Student: How does a binder grip a site made largely of loops, where greasy side chains lie among lysines and carboxylates? The target is a PilZ domain-containing protein from Bacillaceae.

Target sequence: MRFRREDTFRYQFEEPVECNFRIIKVEKKDFTSKSGKAQIYDISEGGLKLTIPLDIPLKGKNIEIEVSFKLNEEDLKVTGILIWSKNMYTHYSYGVQFTIDHSLRKKLIEELKVYSKGIAVIKKKRN

Starting minibinder: QNQSQQSGGNGFSIDDLKHIAEIMVKLAAFDGDEEDVEEYFSQFSDIVQEAIEENGLDSPEEIEEIEEILEEFQEEIRAALEAKKNQ

Structure prediction before any mutation:
Amino acid sequence: MRFRREDTFRYQFEEPVECNFRIIKVEKKDFTSKSGKAQIYDISEGGLKLTIPLDIPLKGKNIEIEVSFKLNEEDLKVTGILIWSKNMYTHYSYGVQFTIDHSLRKKLIEELKVYSKGIAVIKKKRN
Amino acid sequence: QNQSQQSGGNGFSIDDLKHIAEIMVKLAAFDGDEEDVEEYFSQFSDIVQEAIEENGLDSPEEIEEIEEILEEFQEEIRAALEAKKNQ
């Protein structure tokens, strides 16, 4: 099992997972942004890393986003704060620290377990 | 009654308004159209009103700065849409 402890656990996707993002808060002010496309590269119990072709200037401030994606059959929607950014030339990479409750976190981990087992089955058939 | 002195509000400042405006301009440039520009301007105006009424950014100096931010925001968000059309 790839998942062991929160501090050491991180599921890295072989292919990025397509998602939609939107900015939902800046400095505790709500607004509704248009949904944009992004790609998720890894998910841990506490957060995720994604890339967006949009430069979001963090300025050491609280910027919260909503990320919508599907690992299996069910749509997943999580929220988190952008905690770092990196310029990748054509895209920008962001670290997201979750602001989700325990039940949603548990659901996310269960979805990841199902997803990872499905990938392992596919890889066995290819061999 | 509501004229109590509160400098910059509870941790929300003019710089925070500028930061929100900058992000909205970038969103419009990224994937906005005329309707999105109008929506972002409407939402920014609501945020400005909240900053004045709830965060206490209501001194004469602050109101003058906010008016300048609103004017610049309108210009920048329109410019972002125009630049996108020319790409």

Tutor: It has to cover nonpolar surface without stranding charges away from water. All complexes here are modeled, and the binding outcomes are predicted from them, not measured.

Student: Are I47E and A51T worth making in the binder's second helix? I47 rests on target K29 and F31; A51 grazes that lysine.

Tutor: Probably not; binding is predicted to fall. E47 keeps only target F31, and T51 has no steady partner. A carboxylate may suit that ring poorly.

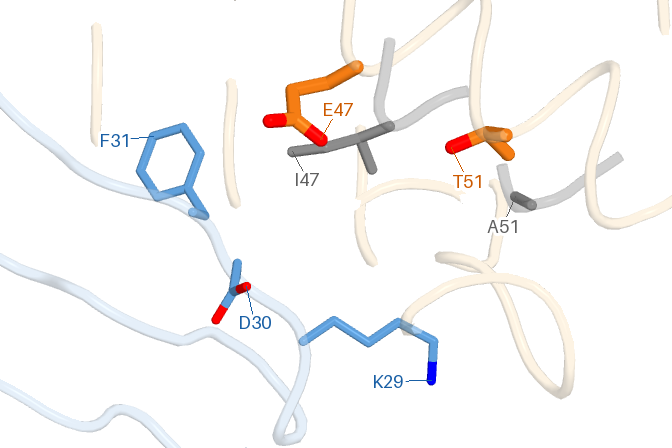
I47E and A51T near target K29, D30 and F31, with old side chains gray, new ones orange and target residues blue. Throughout, dashed lines are the polar contacts of just the one model drawn; the text follows the consensus of the predictions, so the two can differ.

Student: Would F12I with E22P outcompete the starting design? Loop residue F12 touches target E27 and K29; E22, in the first helix, touches target P57 and salt-bridges K59.

Tutor: No, it is predicted to lose badly. The pose is too uncertain to describe, though proline may distort the helix.

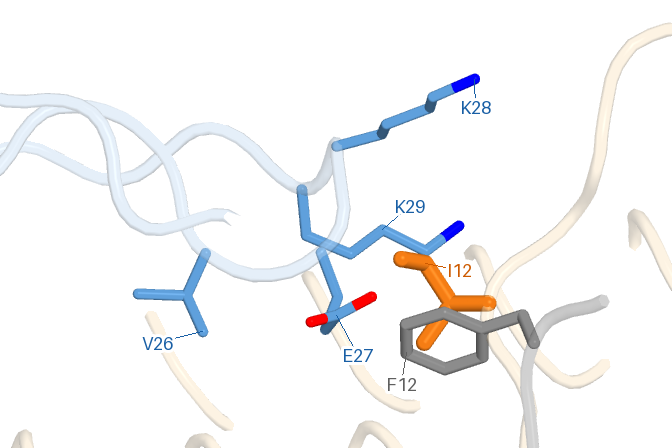
F12I, overlaid on the earlier pose, near target E27 and K29.

Student: Would F12N with E22V, replacing those same contacts, disrupt binding?

Tutor: Yes, predicted binding weakens. N12 has no lasting contact and V22 only brushes target P57. Lost packing and charge pairing could both matter.

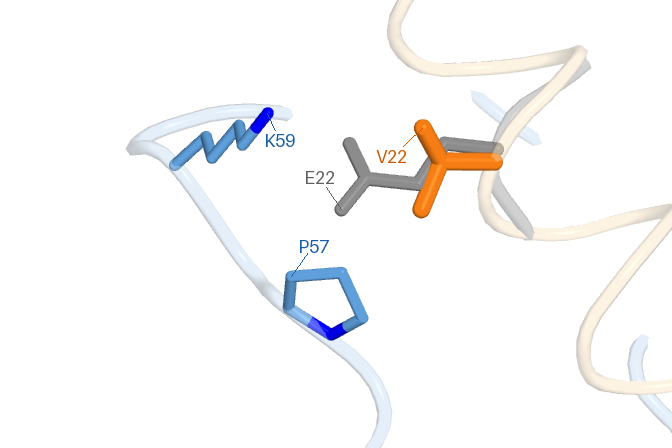
E22V near target P57 and K59.

Student: Briefly, I20V with E22D? In the first helix, I20 lies against target V26 and K29, and E22 pairs with target K59.

Tutor: They impair predicted binding. V20 keeps only target V26, D22 loses the salt bridge, and binder K26 loses its own to target D55. Similar chemistry with shorter reach seems insufficient.

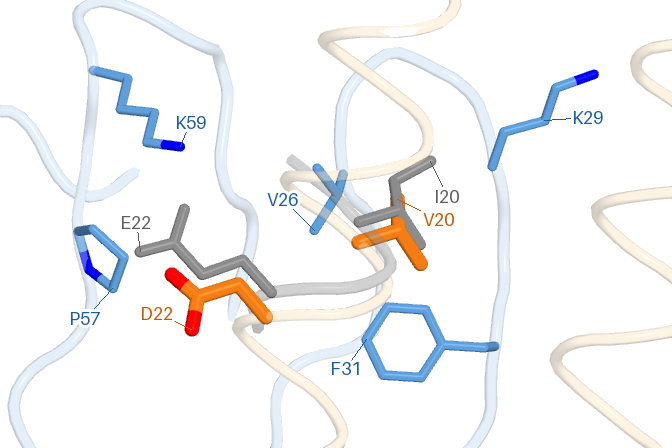
I20V and E22D near target V26, K29, P57 and K59.

Student: Is the F12Y, D31N mutant stronger or weaker? F12 meets target E27 and K29; D31, ending the first helix, hydrogen-bonds through its backbone to target K34.

Tutor: Neither; it is predicted to be on par, so we keep the start. Y12 still touches target K29, and N31 bonds to target S35's backbone, perhaps an even trade.

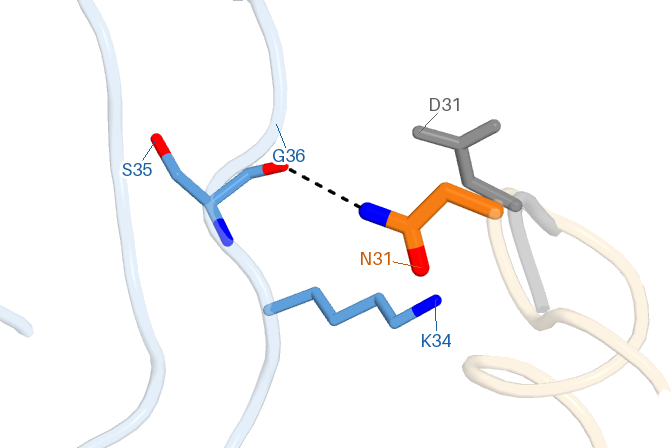
D31N near target K34, S35 and G36.

Student: Do D31P and E50Y tighten or loosen binding? D31 holds target K34; E50, in the second helix, salt-bridges target K29.

Tutor: Loosen it greatly, by the prediction. Y50 touches target K29 without pairing charges, P31 disengages, and binder D36 loses its bridge to target K34. Weakening the hold on both lysines probably hurts.

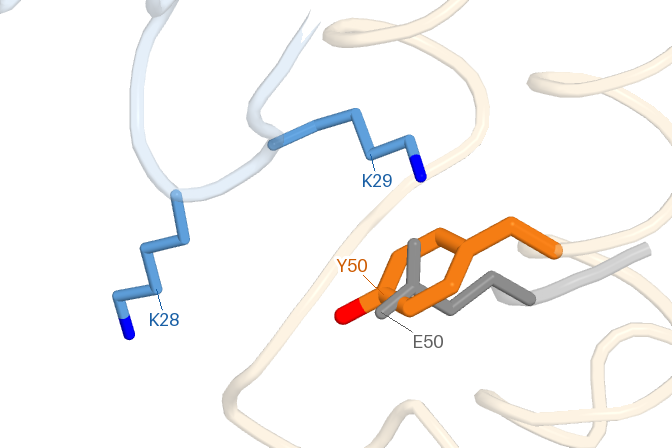
E50Y near target K28 and K29.

Student: Is E22R with Y40E worthwhile? E22 pairs with target K59; Y40, in the second helix, touches target S33 and bonds to K34's backbone.

Tutor: Probably not; a steep fall is predicted. E40 gains a salt bridge to target K34, but R22 merely skims target P57 and may repel K59.

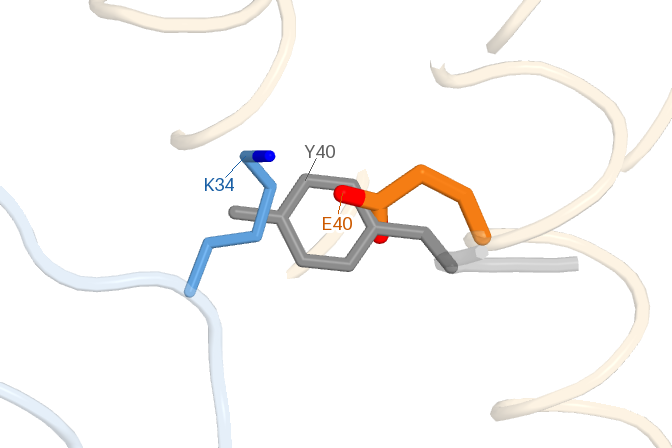
Y40E near target K34, with the old binder overlaid on the new pose.

Student: Would F12I with Y40L outcompete the start? These rings meet target E27 and K29, and S33 and K34, respectively.

Tutor: No, it is expected to lose. I12 keeps target K29, but L40 has no steady partner, and binder I47 loses its packing. The second helix may sit less snugly.

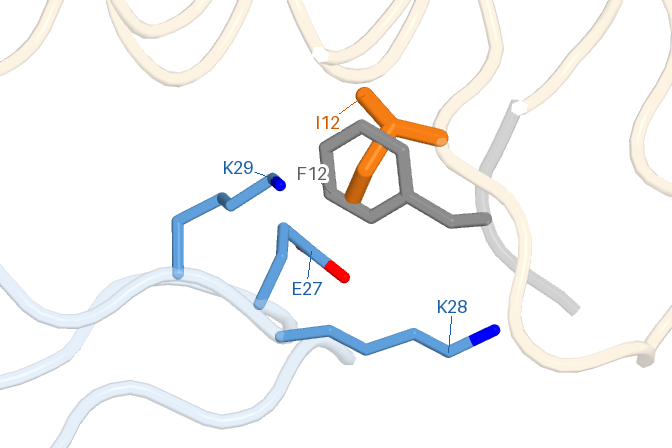
F12I near target E27, K28 and K29.

Student: Would F12H with E22Q disrupt binding? Again, the originals include contacts with target K29 and K59.

Tutor: Yes, severely, in the model. H12 disengages, while Q22 hydrogen-bonds to target K59. A neutral amide may replace a charge poorly, though the contacts don't explain why this fares worse than F12N with E22V.

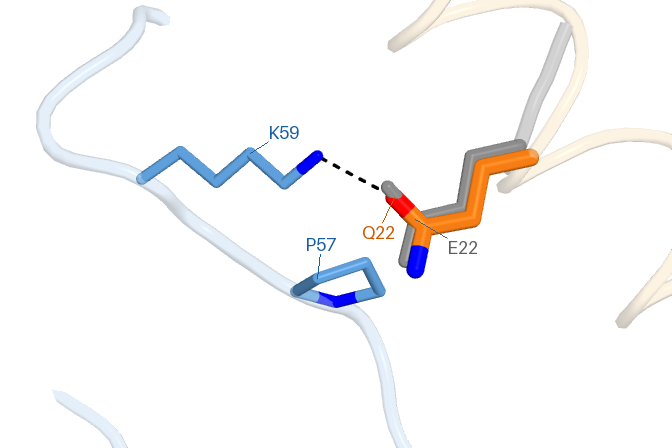
E22Q near target P57 and K59.

Student: Briefly, F12V with K26A? F12 touches target E27 and K29; K26, in the first helix, salt-bridges target D55 and rests on P57.

Tutor: Predicted binding suffers. V12 retains target K29, but A26 hardly reaches target L54 and D55. The missing salt bridge plausibly contributes.

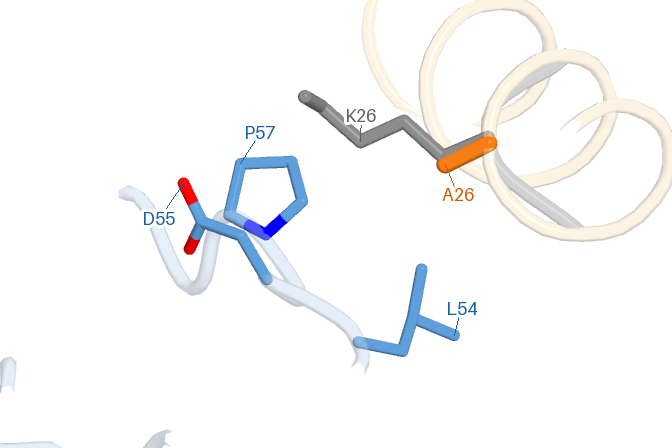
K26A near target L54, D55 and P57.

Student: Is the E22Q, E50A mutant stronger or weaker? Those glutamates pair with target K59 and K29.

Tutor: Much weaker, as modeled. Q22 keeps target P57 and hydrogen-bonds to K59; A50 scarcely reaches target K29. Binder E54 picks up that lysine, apparently without making up for two lost bridges.

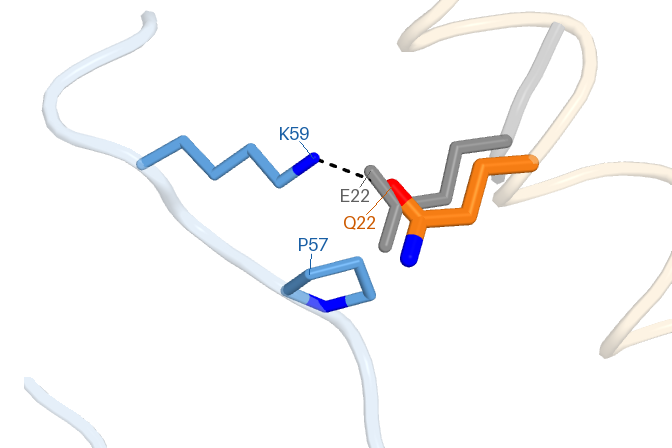
E22Q beside target P57 and K59.

Student: Do H19F and K26R tighten or loosen binding? H19, in the first helix, bonds to target P57's backbone and touches K59, K61 and I63; K26 pairs with target D55.

Tutor: Tighten it, by the prediction, and both carry forward. F19 nestles among target V26, P57, L58, K59, K61 and I63. R26 keeps the bridge to target D55 and adds a hydrogen bond to its backbone. Broader nonpolar packing and arginine's extra hydrogen-bond donors could each help; their shares can't be separated.

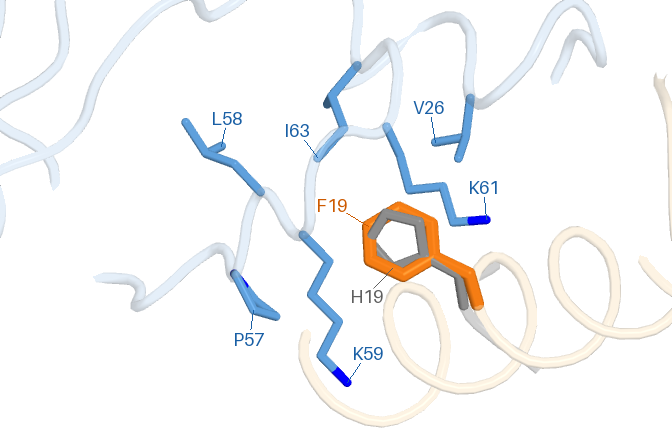
H19F among target V26, P57, L58, K59, K61 and I63.

Student: Are L27E and D36S worth adding? L27, in the first helix, touches target I23, F31 and S33; D36, in the second, salt-bridges target K34.

Tutor: Probably not; binding is predicted to drop. E27 trades its packing for a bond to target K34's backbone, and S36 disengages. That greasy patch probably accommodates charge poorly.

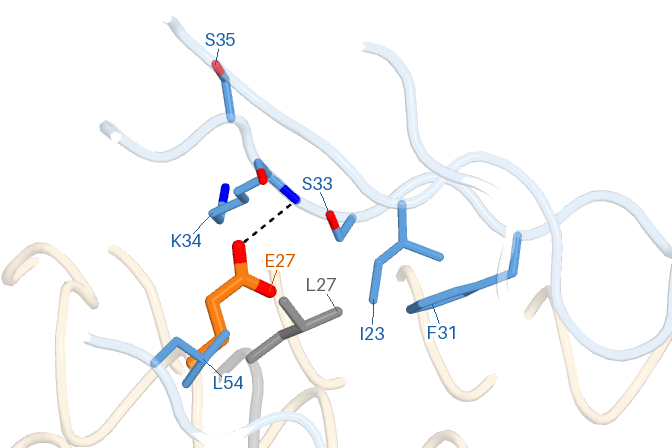
L27E near target I23, F31, S33 and K34.

Student: Would D15W with Y40Q outcompete the best design so far? D15, in the first helix, now salt-bridges target K61; Y40 meets target S33 and K34.

Tutor: No, it is predicted to lose. W15 leans on target K61, and Q40 just grazes target K34. That packing seemingly cannot replace the lost polar bonds.

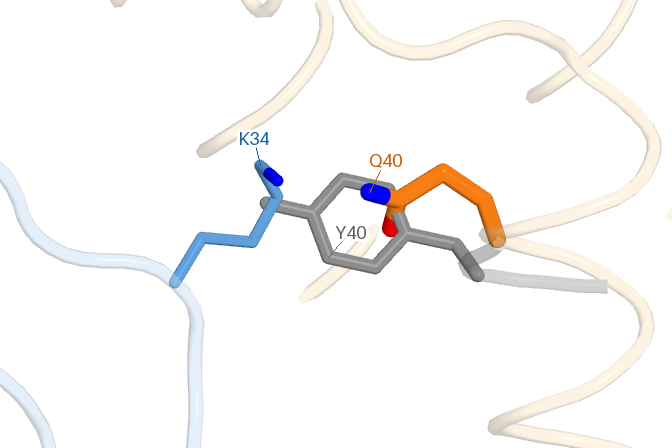
Y40Q near target K34, with the old binder overlaid on the new pose.

Student: Would R26E with F30L disrupt binding? R26 holds target D55 and P57; F30, a helical turn along, covers target P53 and L54.

Tutor: Yes, a large loss is predicted. L30 keeps both partners, while E26 touches only target L54. Reversing the charge facing target D55 is the likelier cause, though it isn't isolated.

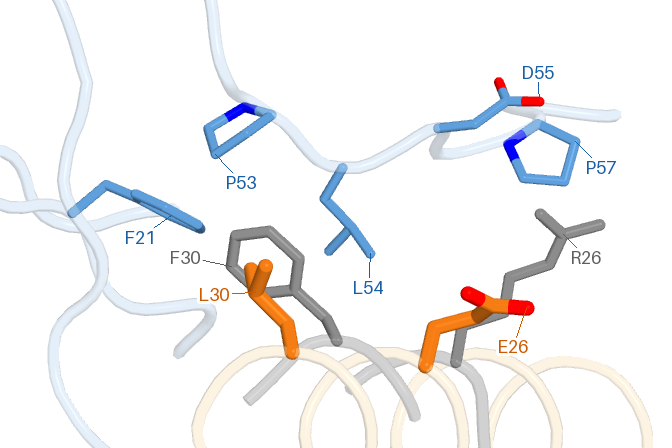
R26E and F30L near target P53, L54, D55 and P57.

Student: Briefly, D15I with I47Q? D15 pairs with target K61; I47 rests on target K29 and F31.

Tutor: They impair computed binding. I15 only brushes target K61, and Q47 keeps just target F31. The lost bridge and packing may matter, but the pose also shifts, clouding the explanation.

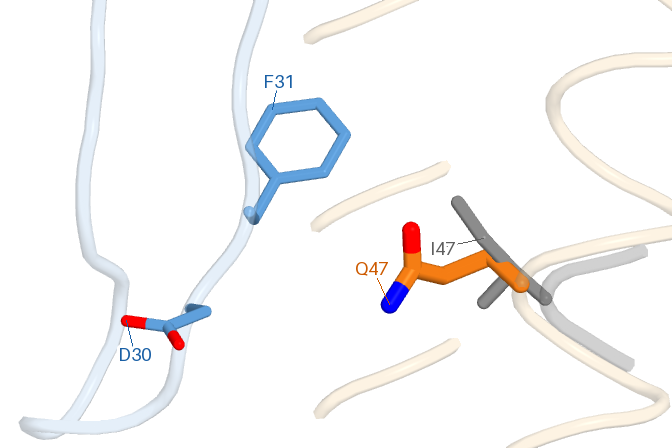
I47Q near target D30 and F31, with the old binder overlaid on the new pose.

Student: Is the D31F, K85R mutant stronger or weaker than the best design so far? D31 holds target K34; K85, in the third helix, has no steady target contact.

Tutor: Stronger, by the prediction, so both are kept. Binder F31 lies along target K34, S35 and G36. Binder D33 gains a bridge to that lysine, although binder Y40 loses its contacts. R85 remains unengaged, so the ring covering the loop is the more plausible cause, without proof.

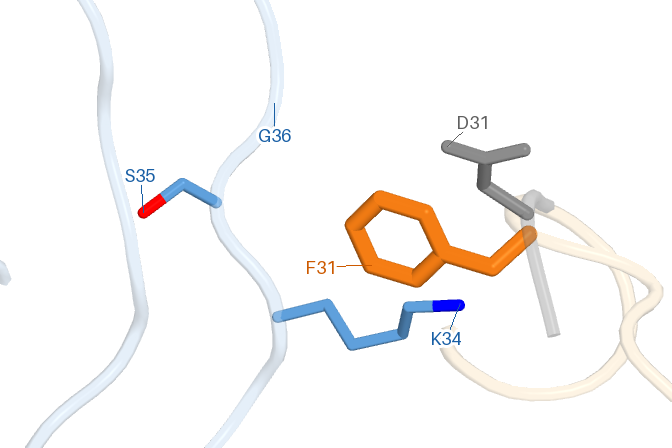
D31F near target K34, S35 and G36.

Student: Do N10D and D36E tighten or loosen binding? Loop residue N10 has no steady partner; D36 salt-bridges target K34.

Tutor: Loosen it, going by the model. D10 skims target K29, and E36 touches target K34 without a salt bridge. The extra methylene may misplace the carboxylate.

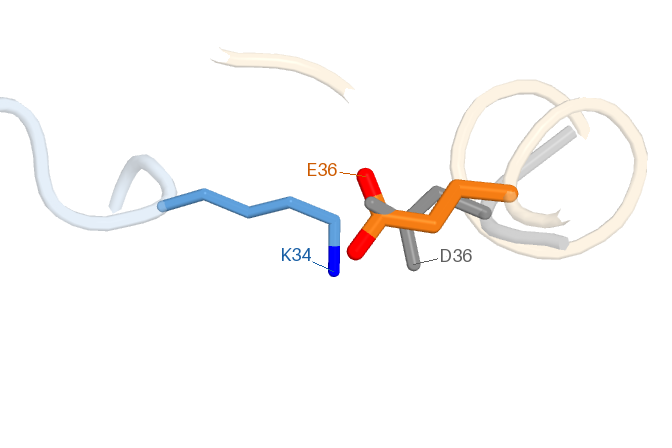
D36E near target K34, with the old binder overlaid on the new pose.

Student: Is L27H with I47V worthwhile? L27 touches target I23, F31 and S33; I47 touches target K29 and F31.

Tutor: Probably not; predicted binding falls sharply. H27 meets target S33 and K34, bonding to the latter's backbone, and V47 hardly reaches target K29. Both leave target F31, probably sacrificing nonpolar burial.

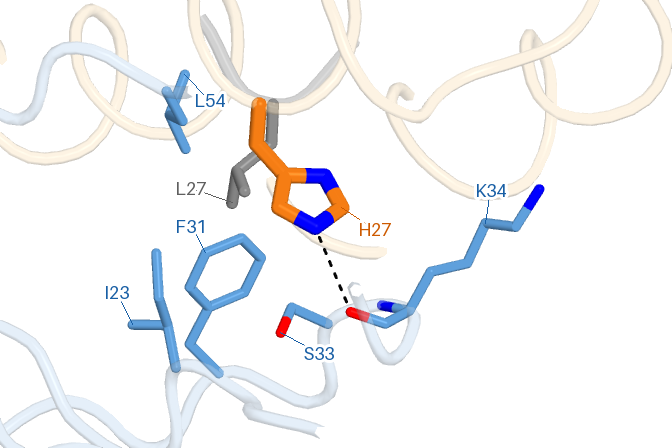
L27H near target I23, F31, S33 and K34.

Student: Which design comes out best overall?

Tutor: The one carrying H19F, K26R, D31F and K85R. It is predicted to bind better than the start, with a confidently modeled interface.

Final sequence: QNQSQQSGGNGFSIDDLKFIAEIMVRLAAFFGDEEDVEEYFSQFSDIVQEAIEENGLDSPEEIEEIEEILEEFQEEIRAALEAKRNQ

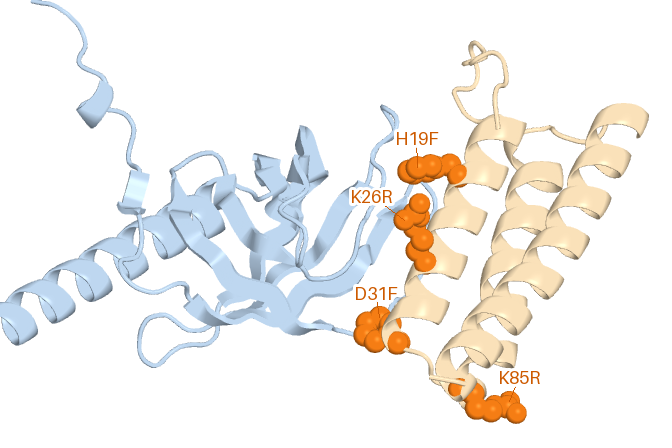
The final complex, with the target pale blue, the binder pale orange and side chains changed from the start as orange spheres.

Student: So what does this target want from a binder?

Tutor: The predictions favor nonpolar packing bordered by matched charges, though paired mutations leave individual roles inferred. On the binder, that means phenylalanine at 19 between target V26 and the P57 loop, and at 31 along target K34 to G36. Binder I20, L27 and I47 supply aliphatic packing, F30 covers target P53 and L54, and position 12 appears to accept phenylalanine or tyrosine.

Around these, the predictions favor binder R26 facing target D55, and binder acids D15, E22, D36 and E50 facing target K61, K59, K34 and K29, respectively. They argue against neutralizing or reversing those charges, changing the acids' reach at 22 or 36, placing polar side chains at 27 or 47, and putting proline in the first helix.